# Designing a minibinder against a UbiC regulator-associated domain

The target is a UbiC transcription regulator-associated domain-containing protein from Actinomycetes.

Target sequence: MRGTWESRSEQEGASAEVAERLGIEPGDRVMRTHYVFREAGEPIMLSTSWEPLSVTGRTPVMLPEEGPLGGCGVVDRMAAIDIVVDNVAEEVGARPGLAEELLALGGVPGHVVIVIGRTYYASGRAVETADVVVPADRYRVAYHLPVR

Starting binder sequence: MEGLLAIADFELRQFGYSNFELEAYERDGYTRVLARDLDSDDPDDNIDFRQAPDNENGLFVLVRPPLR

The two are predicted to dock like this:
Amino acid sequence: MRGTWESRSEQEGASAEVAERLGIEPGDRVMRTHYVFREAGEPIMLSTSWEPLSVTGRTPVMLPEEGPLGGCGVVDRMAAIDIVVDNVAEEVGARPGLAEELLALGGVPGHVVIVIGRTYYASGRAVETADVVVPADRYRVAYHLPVR
Amino acid sequence: MEGLLAIADFELRQFGYSNFELEAYERDGYTRVLARDLDSDDPDDNIDFRQAPDNENGLFVLVRPPLR
């Protein structure tokens, strides 16, 4: 069984924050993809990803949700272009939602969101960074970590 | 249930899972999604995404699985 979600991708110049997360220069070209997840038509989770076009440009995996590996996720898409993702870093925070986030999630001004900032690395190079945004009053975050 | 399935599917793929089966069910008033890793024979590698009943509206639990 495969879940469904909405997505829209567009190319843009990296903001200063995105550039810092990816270890690139502000204005360097990235593919930005917005995601909306719904329950019975109601938005319940948002995500935005940024991938440097220096990594994915002119490859079959340039669009995360289209093409032969559309929807397969960043790890498999990078593997298809011989990039082995070997590390993921997540930073979890909470803040008042931005107006556009609350509009999309159906919240009111002042509602707190949990933001998970996630960056994937291949041999120390960031290949994708993303935000996952959910209403704090509707979610908890749980980790299952292997013990070696 | 629809949303929990979508979240589970998306997040598993983001963490490198490609061969898994999702089963949605209701238990003790909870909506749950069990993810079975079809590349593993160990049931301890299964991942349980859930909507907990600890509040009046249900609480989604975003499970962050290990990188595959």

All structures and binding outcomes here are computed predictions, not laboratory measurements.

## The binder's first helix

Design 1 makes the binder replacements Leu4→Met, Phe10→Met and Gly58→Ala. Leu4 grazes target Glu39, Phe10 nestles among target Trp5, Tyr35 and Phe37, and Gly58's backbone hydrogen-bonds to target Arg138. What is the consequence for binding?

Prediction: Binding becomes far weaker. The binder cannot be placed reliably, perhaps because flexible methionine substitutes poorly for a ring in an aromatic cluster, although the other replacements may contribute.

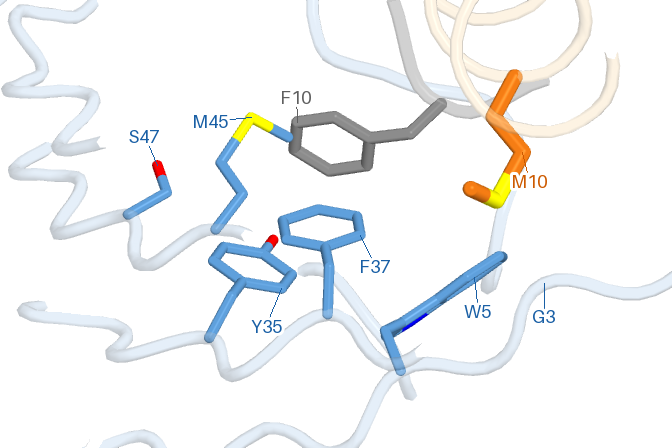
Phe10→Met near target Trp5, Tyr35 and Phe37, with the old side chain gray, the new one orange and target residues blue. Each close-up shows one of several predicted models, with close polar atoms joined by dashes; the description keeps to bonds found in a majority of the models.

Design 2 tries Glu2→Arg and Gly3→Tyr at the helix's start. Both old residues hydrogen-bond through their backbones to target Glu39, and Glu2 also bonds to target Ala40's backbone. What is the verdict?

Prediction: Strongly detrimental. No dependable complex emerges. A bulky ring in place of glycine may prevent this close approach.

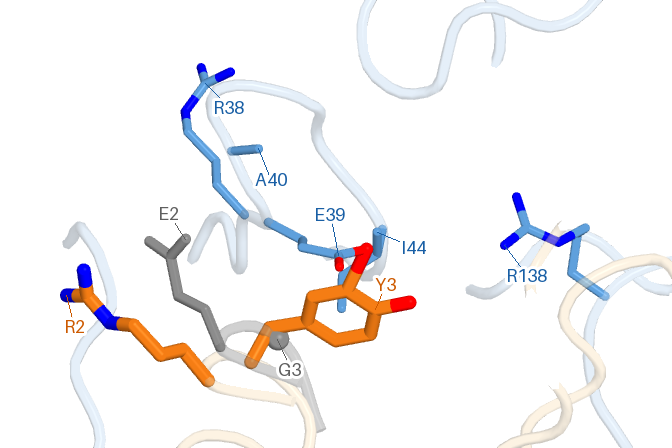
Glu2→Arg and Gly3→Tyr beside target Arg38, Glu39 and Ala40.

Design 3 combines Ile7→Leu, Glu11→Arg and Val61→Gln. Ile7 touches target Phe37, Ile44, Met45 and Tyr139, Glu11 forms a salt bridge with target Arg118, and Val61 skims target Arg140 and Ala142. Is the target held more firmly?

Prediction: No, much less firmly. The new contacts are uncertain, but turning the attraction to target Arg118 into repulsion is a plausible cause.

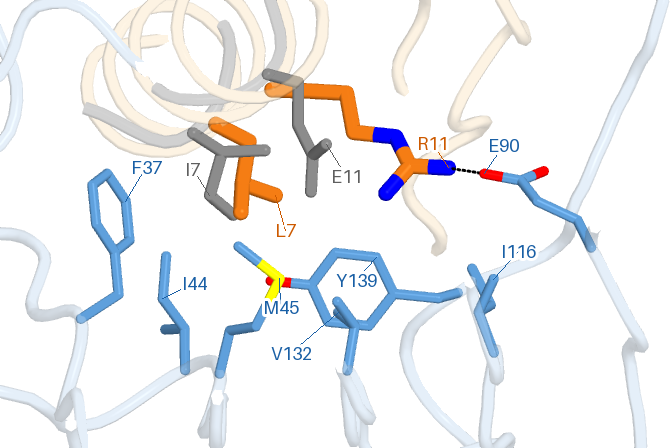
Ile7→Leu and Glu11→Arg with target Phe37, Ile44, Met45 and Glu90.

Design 4 pairs Glu2→Val with Arg13→Ile. Glu2 bonds to target Glu39 and Ala40, while Arg13 rests against target Cys72, near the similarly charged target Arg2. What does this do to binding?

Prediction: It severely impairs binding. The binder finds no well-defined position. Two β-branched residues, which generally suit helices poorly, may unsettle this one.

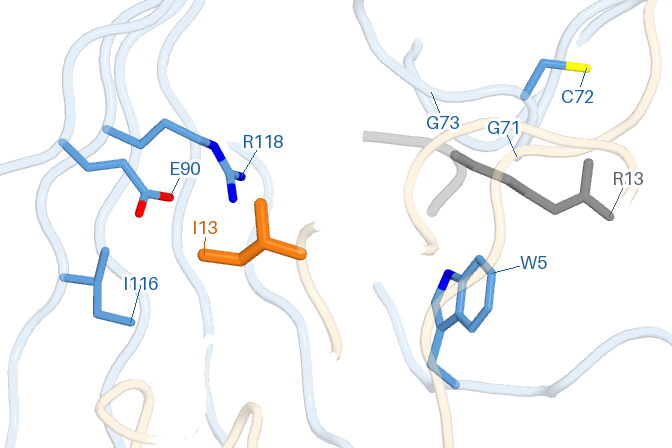
Arg13→Ile overlaid on the earlier design's pose, with target Trp5, Gly71 and Cys72.

## The binder's strands and tail, alongside the helix

Design 5 introduces Arg50→Lys and Arg64→Ser. Arg50 has no lasting target contact. Arg64, on the fourth strand, forms a salt bridge with target Glu90 and touches target Ile116, Val141 and Tyr143, but lies near positive target Arg118. Is this an improvement?

Prediction: Yes, an improvement, and this becomes the parent sequence, the base for further replacements. Ser64 hydrogen-bonds to target Glu90 and Arg118 and keeps the backbone pairing with target Ala142. Lys50 remains unengaged. A small neutral group may suit these mixed charges, though neither replacement is tested alone.

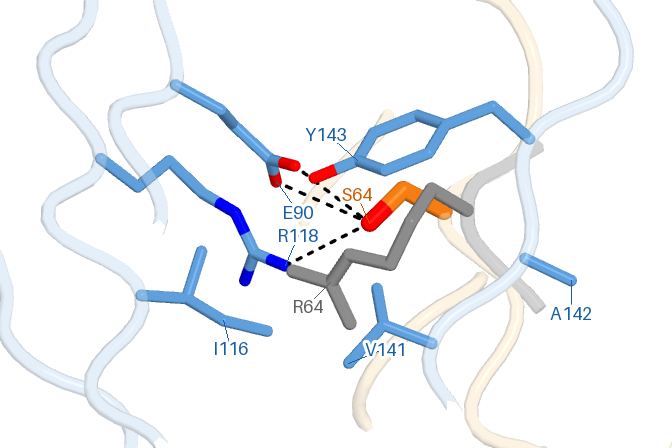
Arg64→Ser among target Glu90, Arg118, Ala142 and Tyr143.

Design 6 makes Glu2→His, Val63→Ile and Leu67→Tyr. Glu2's backbone bonds to target Glu39, Val63 brushes target Ala142 and His144, and Leu67, in the tail, lies along target Val85 to Val88. True or false: this favors binding relative to the parent sequence?

Prediction: False; it greatly disfavors binding. Without a trustworthy bound arrangement, the contacts cannot explain why.

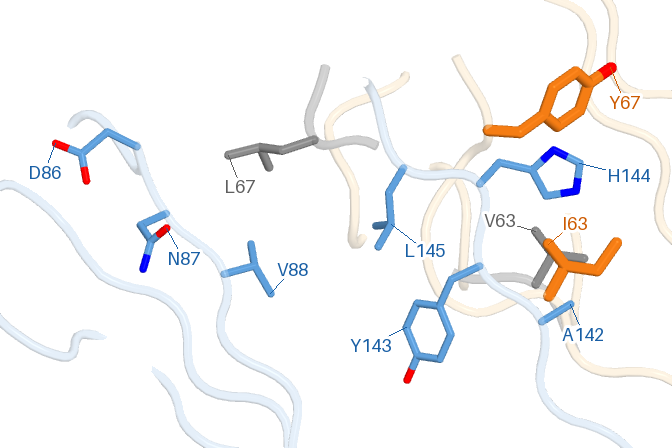
Val63→Ile and Leu67→Tyr overlaid on the parent's pose, near target Asp86, Asn87, Ala142 and His144.

Design 7 tries Gln14→Ile and Gln51→Trp. Gln14 hydrogen-bonds to target Val74's backbone and, through its own backbone, to target Tyr120. Gln51, on the third strand, has no regular partner. How does binding respond?

Prediction: It becomes much weaker. Trp51 reaches target Arg138 and Tyr139, but Ile14 keeps only the bond to target Tyr120, and binder Phe60 loses target Ile44. The missing polar group or crowding by tryptophan could be responsible.

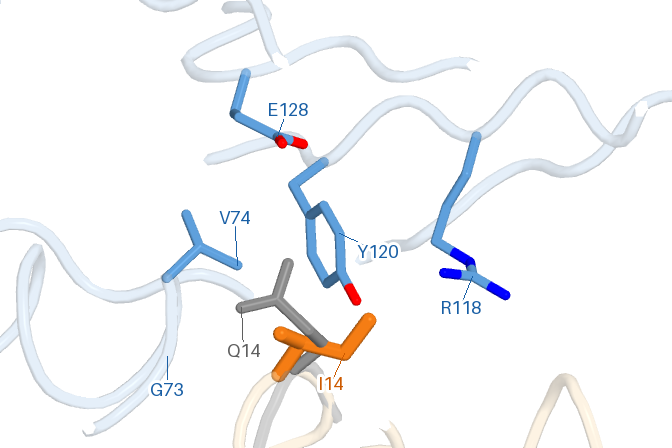
Gln14→Ile near target Val74, Tyr120 and Glu128.

Design 8 combines Asp9→Glu, Leu34→Ser and Phe60→Trp. Asp9 contacts target Gly3 and Trp5, Leu34 has no persistent target contact, and Phe60 leans on target Ile44 and Tyr139. What is the verdict?

Prediction: About neutral, so the parent sequence stays. Glu9 still bonds to target Gly3's backbone and Trp60 keeps the same partners, which suggests that both preserve the relevant chemistry.

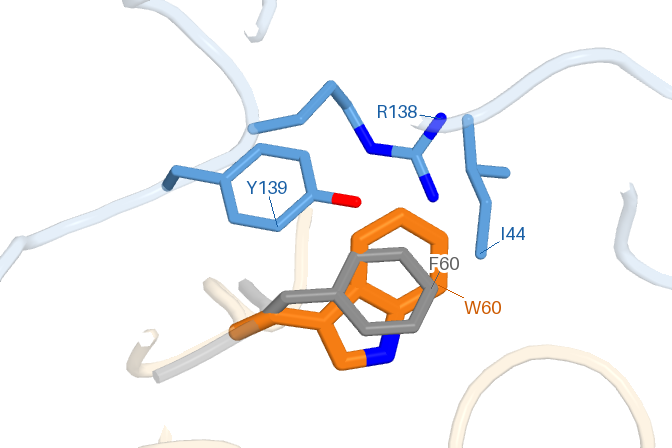
Phe60→Trp beside target Ile44, Arg138 and Tyr139.

Design 9 makes Arg32→Tyr and Gln51→Arg on the second and third strands, where neither old residue consistently meets the target. Is the target bound more firmly than by the parent sequence?

Prediction: Yes, more firmly, and both replacements are carried forward. The contacts do not explain the gain: Tyr32 finds no steady partner, and Arg51 sits near target Arg138, a like charge.

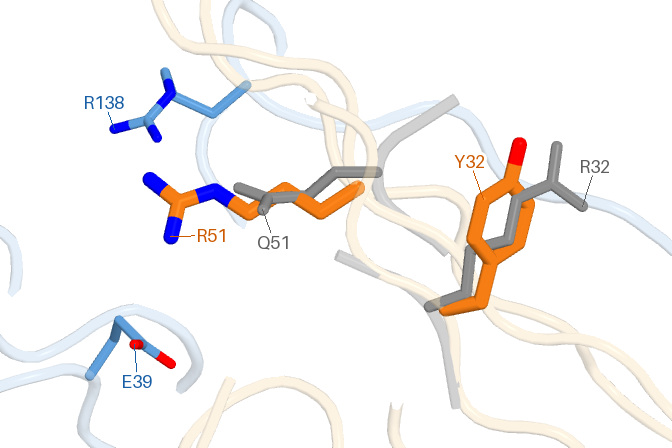
Arg32→Tyr and Gln51→Arg with target Glu39 and Arg138.

## The helix flank and the paired strand

Design 10 introduces Ala6→Val, Arg13→Lys and Leu22→Tyr. Ala6 lightly contacts target Gly3, Thr4, Trp5 and Phe37, Arg13 meets target Cys72, and Leu22, on the first strand, grazes target Met1. What happens to binding?

Prediction: It is greatly impaired. No reliable placement emerges, so the cause is unclear, although net charge is unchanged.

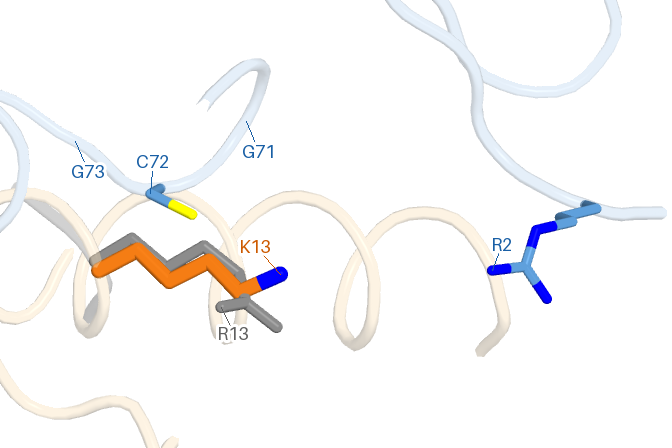
Arg13→Lys near target Arg2 and Cys72.

Design 11 pairs Phe60→Leu with Leu62→Ile. Phe60 touches target Ile44 and Tyr139, Leu62 touches target Met45, and their backbones pair with target Arg138, Arg140 and Ala142. Does this improve binding?

Prediction: No, it is a regression. Backbone pairing survives, but Leu60 loses target Ile44, and Ile62 trades target Met45 for Val134 and Tyr139. Leucine may be too small to fill the ring's place.

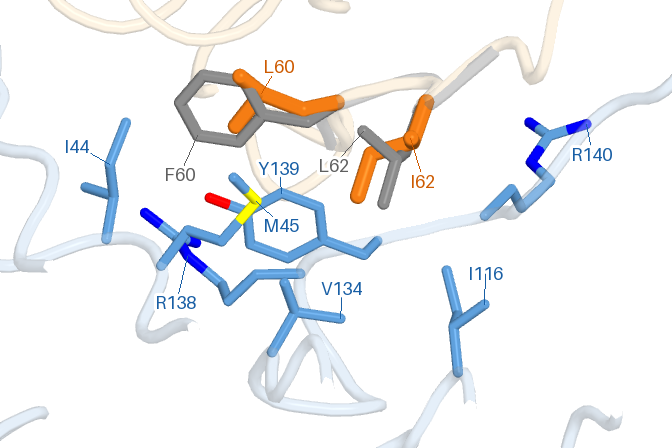
Phe60→Leu and Leu62→Ile among target Ile44, Met45, Val134 and Tyr139.

Design 12 combines Ala6→Leu, Phe60→Leu and Val63→Asp. Ala6 skims target Gly3 to Trp5 and Phe37, Phe60 spans target Ile44 and Tyr139, and Val63 brushes target Ala142. True or false: these replacements favor binding?

Prediction: False; they disfavor it. Leu6 and Asp63 press more closely on those neighbors, but Leu60 again misses target Ile44, and binder Asp9 loses its packing against target Gly3 and Trp5. These losses may outweigh the added contact.

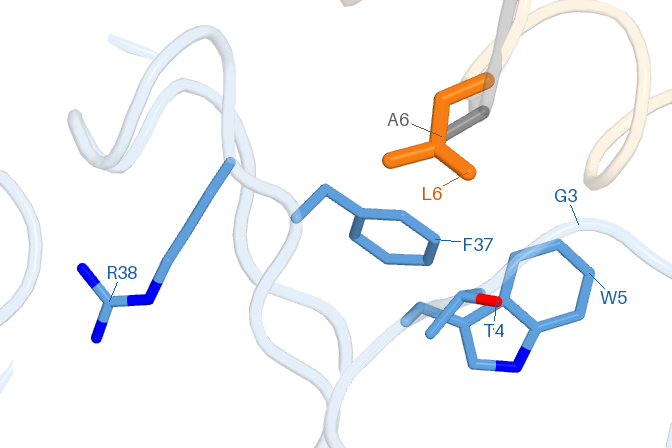
Ala6→Leu beside target Gly3, Thr4, Trp5 and Phe37.

Design 13 makes Glu11→Asp and Phe60→Ile. Glu11 pairs with target Arg118, and Phe60 rests on target Ile44 and Tyr139. What follows for binding?

Prediction: It becomes far weaker. Asp11 scarcely reaches target Arg118, Ile60 loses target Ile44, and binder Ser64 no longer bonds to target Glu90. Shrinking both side chains probably loosens helix and strand together.

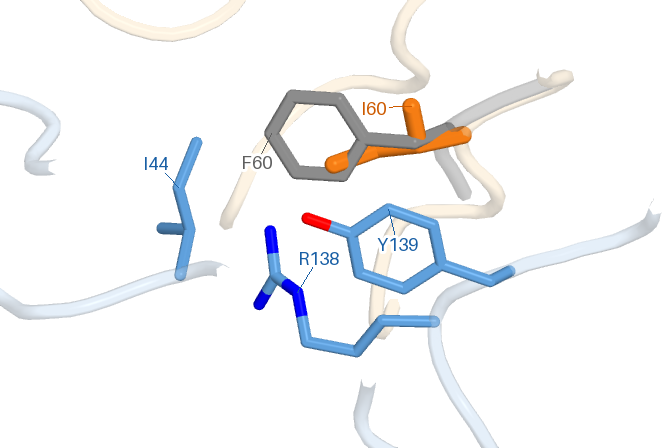
Phe60→Ile with target Ile44, Arg138 and Tyr139.

Design 14 tries Met1→Ser, Phe60→Trp and Val61→Ile. Binder Met1's backbone bonds to target Glu39, Phe60 contacts target Ile44 and Tyr139, and Val61 only grazes target Arg140 and Ala142. What is the verdict?

Prediction: Beneficial, and all three join the parent sequence. Ser1 hydrogen-bonds to target Glu39, Trp60 covers target Glu39, Ile44, Arg138 and Tyr139, and Ile61 settles against target Arg140. Binder Gly3 gains a backbone bond with target Arg38. Broader contact probably helps, but Trp60 also appears in the neutral design 8 and cannot take sole credit.

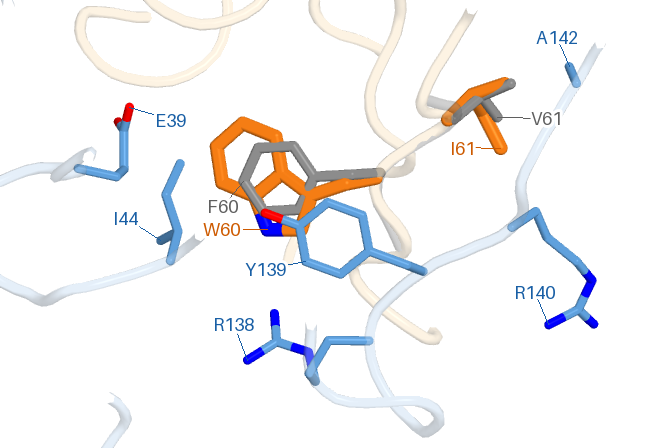
Phe60→Trp and Val61→Ile near target Glu39, Ile44, Tyr139 and Arg140.

Design 15 introduces Ala6→Lys and Leu22→Asp. Ala6 sits lightly against target Gly3 to Trp5 and Phe37, and Leu22 just reaches target Met1. Is the target gripped more firmly?

Prediction: No, far less firmly. The binder's position is unresolved. Lysine may crowd the helix face, or aspartate may destabilize the first strand.

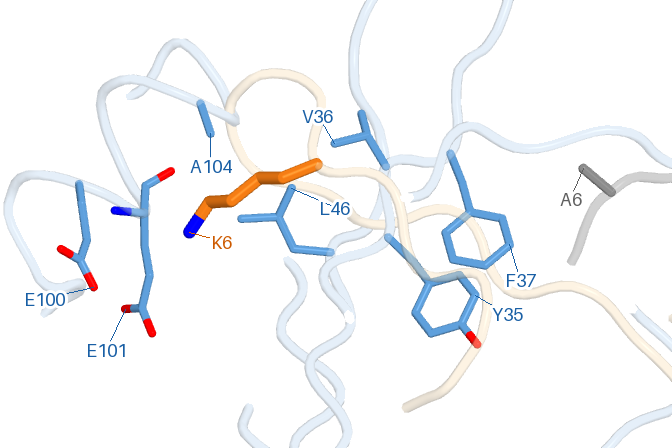
Ala6→Lys overlaid on the parent's pose, with target Tyr35, Val36 and Phe37.

## Around target Arg118

Design 16 pairs Phe15→Met with Ser64→Arg. Phe15 lies against target Val88 and Arg118, and Ser64 hydrogen-bonds to target Glu90 and Arg118. What does this do to binding?

Prediction: It leaves binding about unchanged, and the parent sequence stays. Met15 keeps only target Val88, while Arg64 recovers its salt bridge with target Glu90. The replacements may offset each other, or serine and arginine may serve similarly well here.

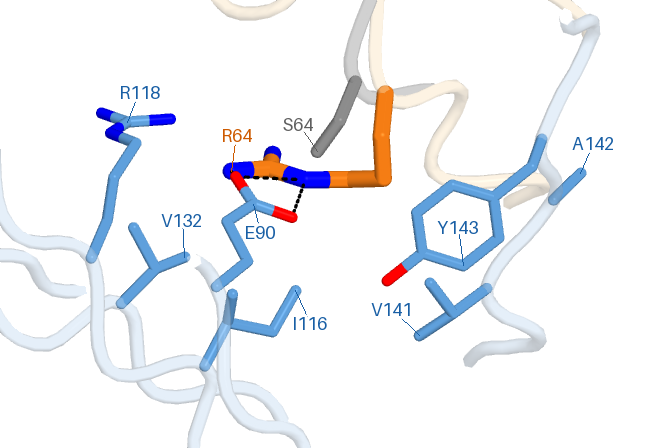
Ser64→Arg among target Glu90, Ile116, Arg118 and Tyr143.

Design 17 makes Glu11→Asp and Phe15→Ile. Glu11 forms the salt bridge with target Arg118, and Phe15 touches target Val88 and Arg118. Is this an improvement?

Prediction: No, a large regression. Asp11 retains the salt bridge this time, but Ile15 leaves both partners for target Tyr120. Keeping the charge pair is apparently insufficient, and isoleucine may fit the ring's site poorly.

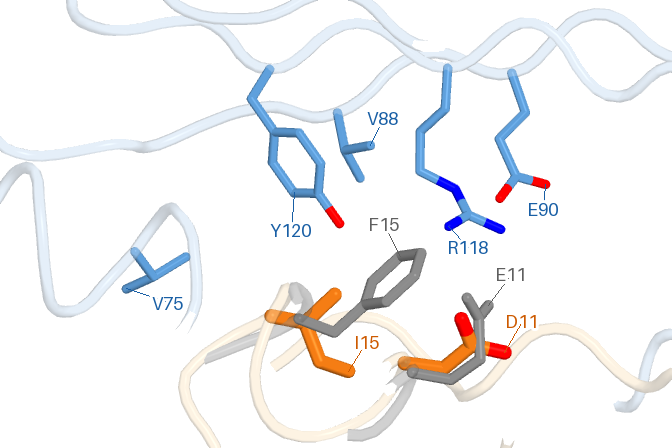
Glu11→Asp and Phe15→Ile near target Val88, Arg118 and Tyr120.

## What the target wants from a binder

Design 14 is the best overall, predicted to bind far better than the start. It carries Met1→Ser, Arg32→Tyr, Arg50→Lys, Gln51→Arg, Phe60→Trp, Val61→Ile and Arg64→Ser.

Final binder sequence: SEGLLAIADFELRQFGYSNFELEAYERDGYTYVLARDLDSDDPDDNIDFKRAPDNENGLWILVSPPLR

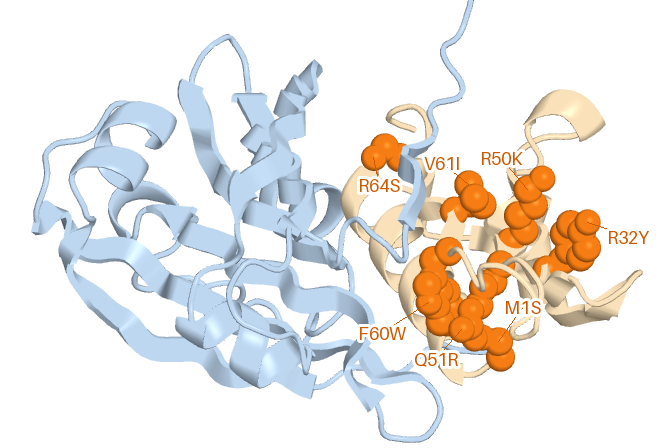
The final complex, with the target pale blue, the binder pale orange and side chains that differ from the start as orange spheres.

On the binder's helix, the predictions favor keeping tiny Gly3 beside target Arg38 and Glu39, hydrophobic Ile7 against target Ile44 and Met45, and Phe10 in the target's aromatic cluster. Further along, they favor acidic Glu11 opposite target Arg118, polar Gln14 near target Val74, and phenylalanine or possibly methionine at position 15 against target Val88.

On the fourth strand, they favor backbone pairing with target Arg138, Arg140 and Ala142, an aromatic ring at position 60 that reaches target Ile44, and hydrophobic residues at 61 and 62. Position 64 suits a polar partner for target Glu90, either serine or arginine.

The predictions argue against shortening Glu11 or reversing its charge, putting leucine or isoleucine at 60, enlarging Gly3 or Ala6, and replacing Glu2 or Arg13. Every design changes several residues at once, so these preferences remain inferences.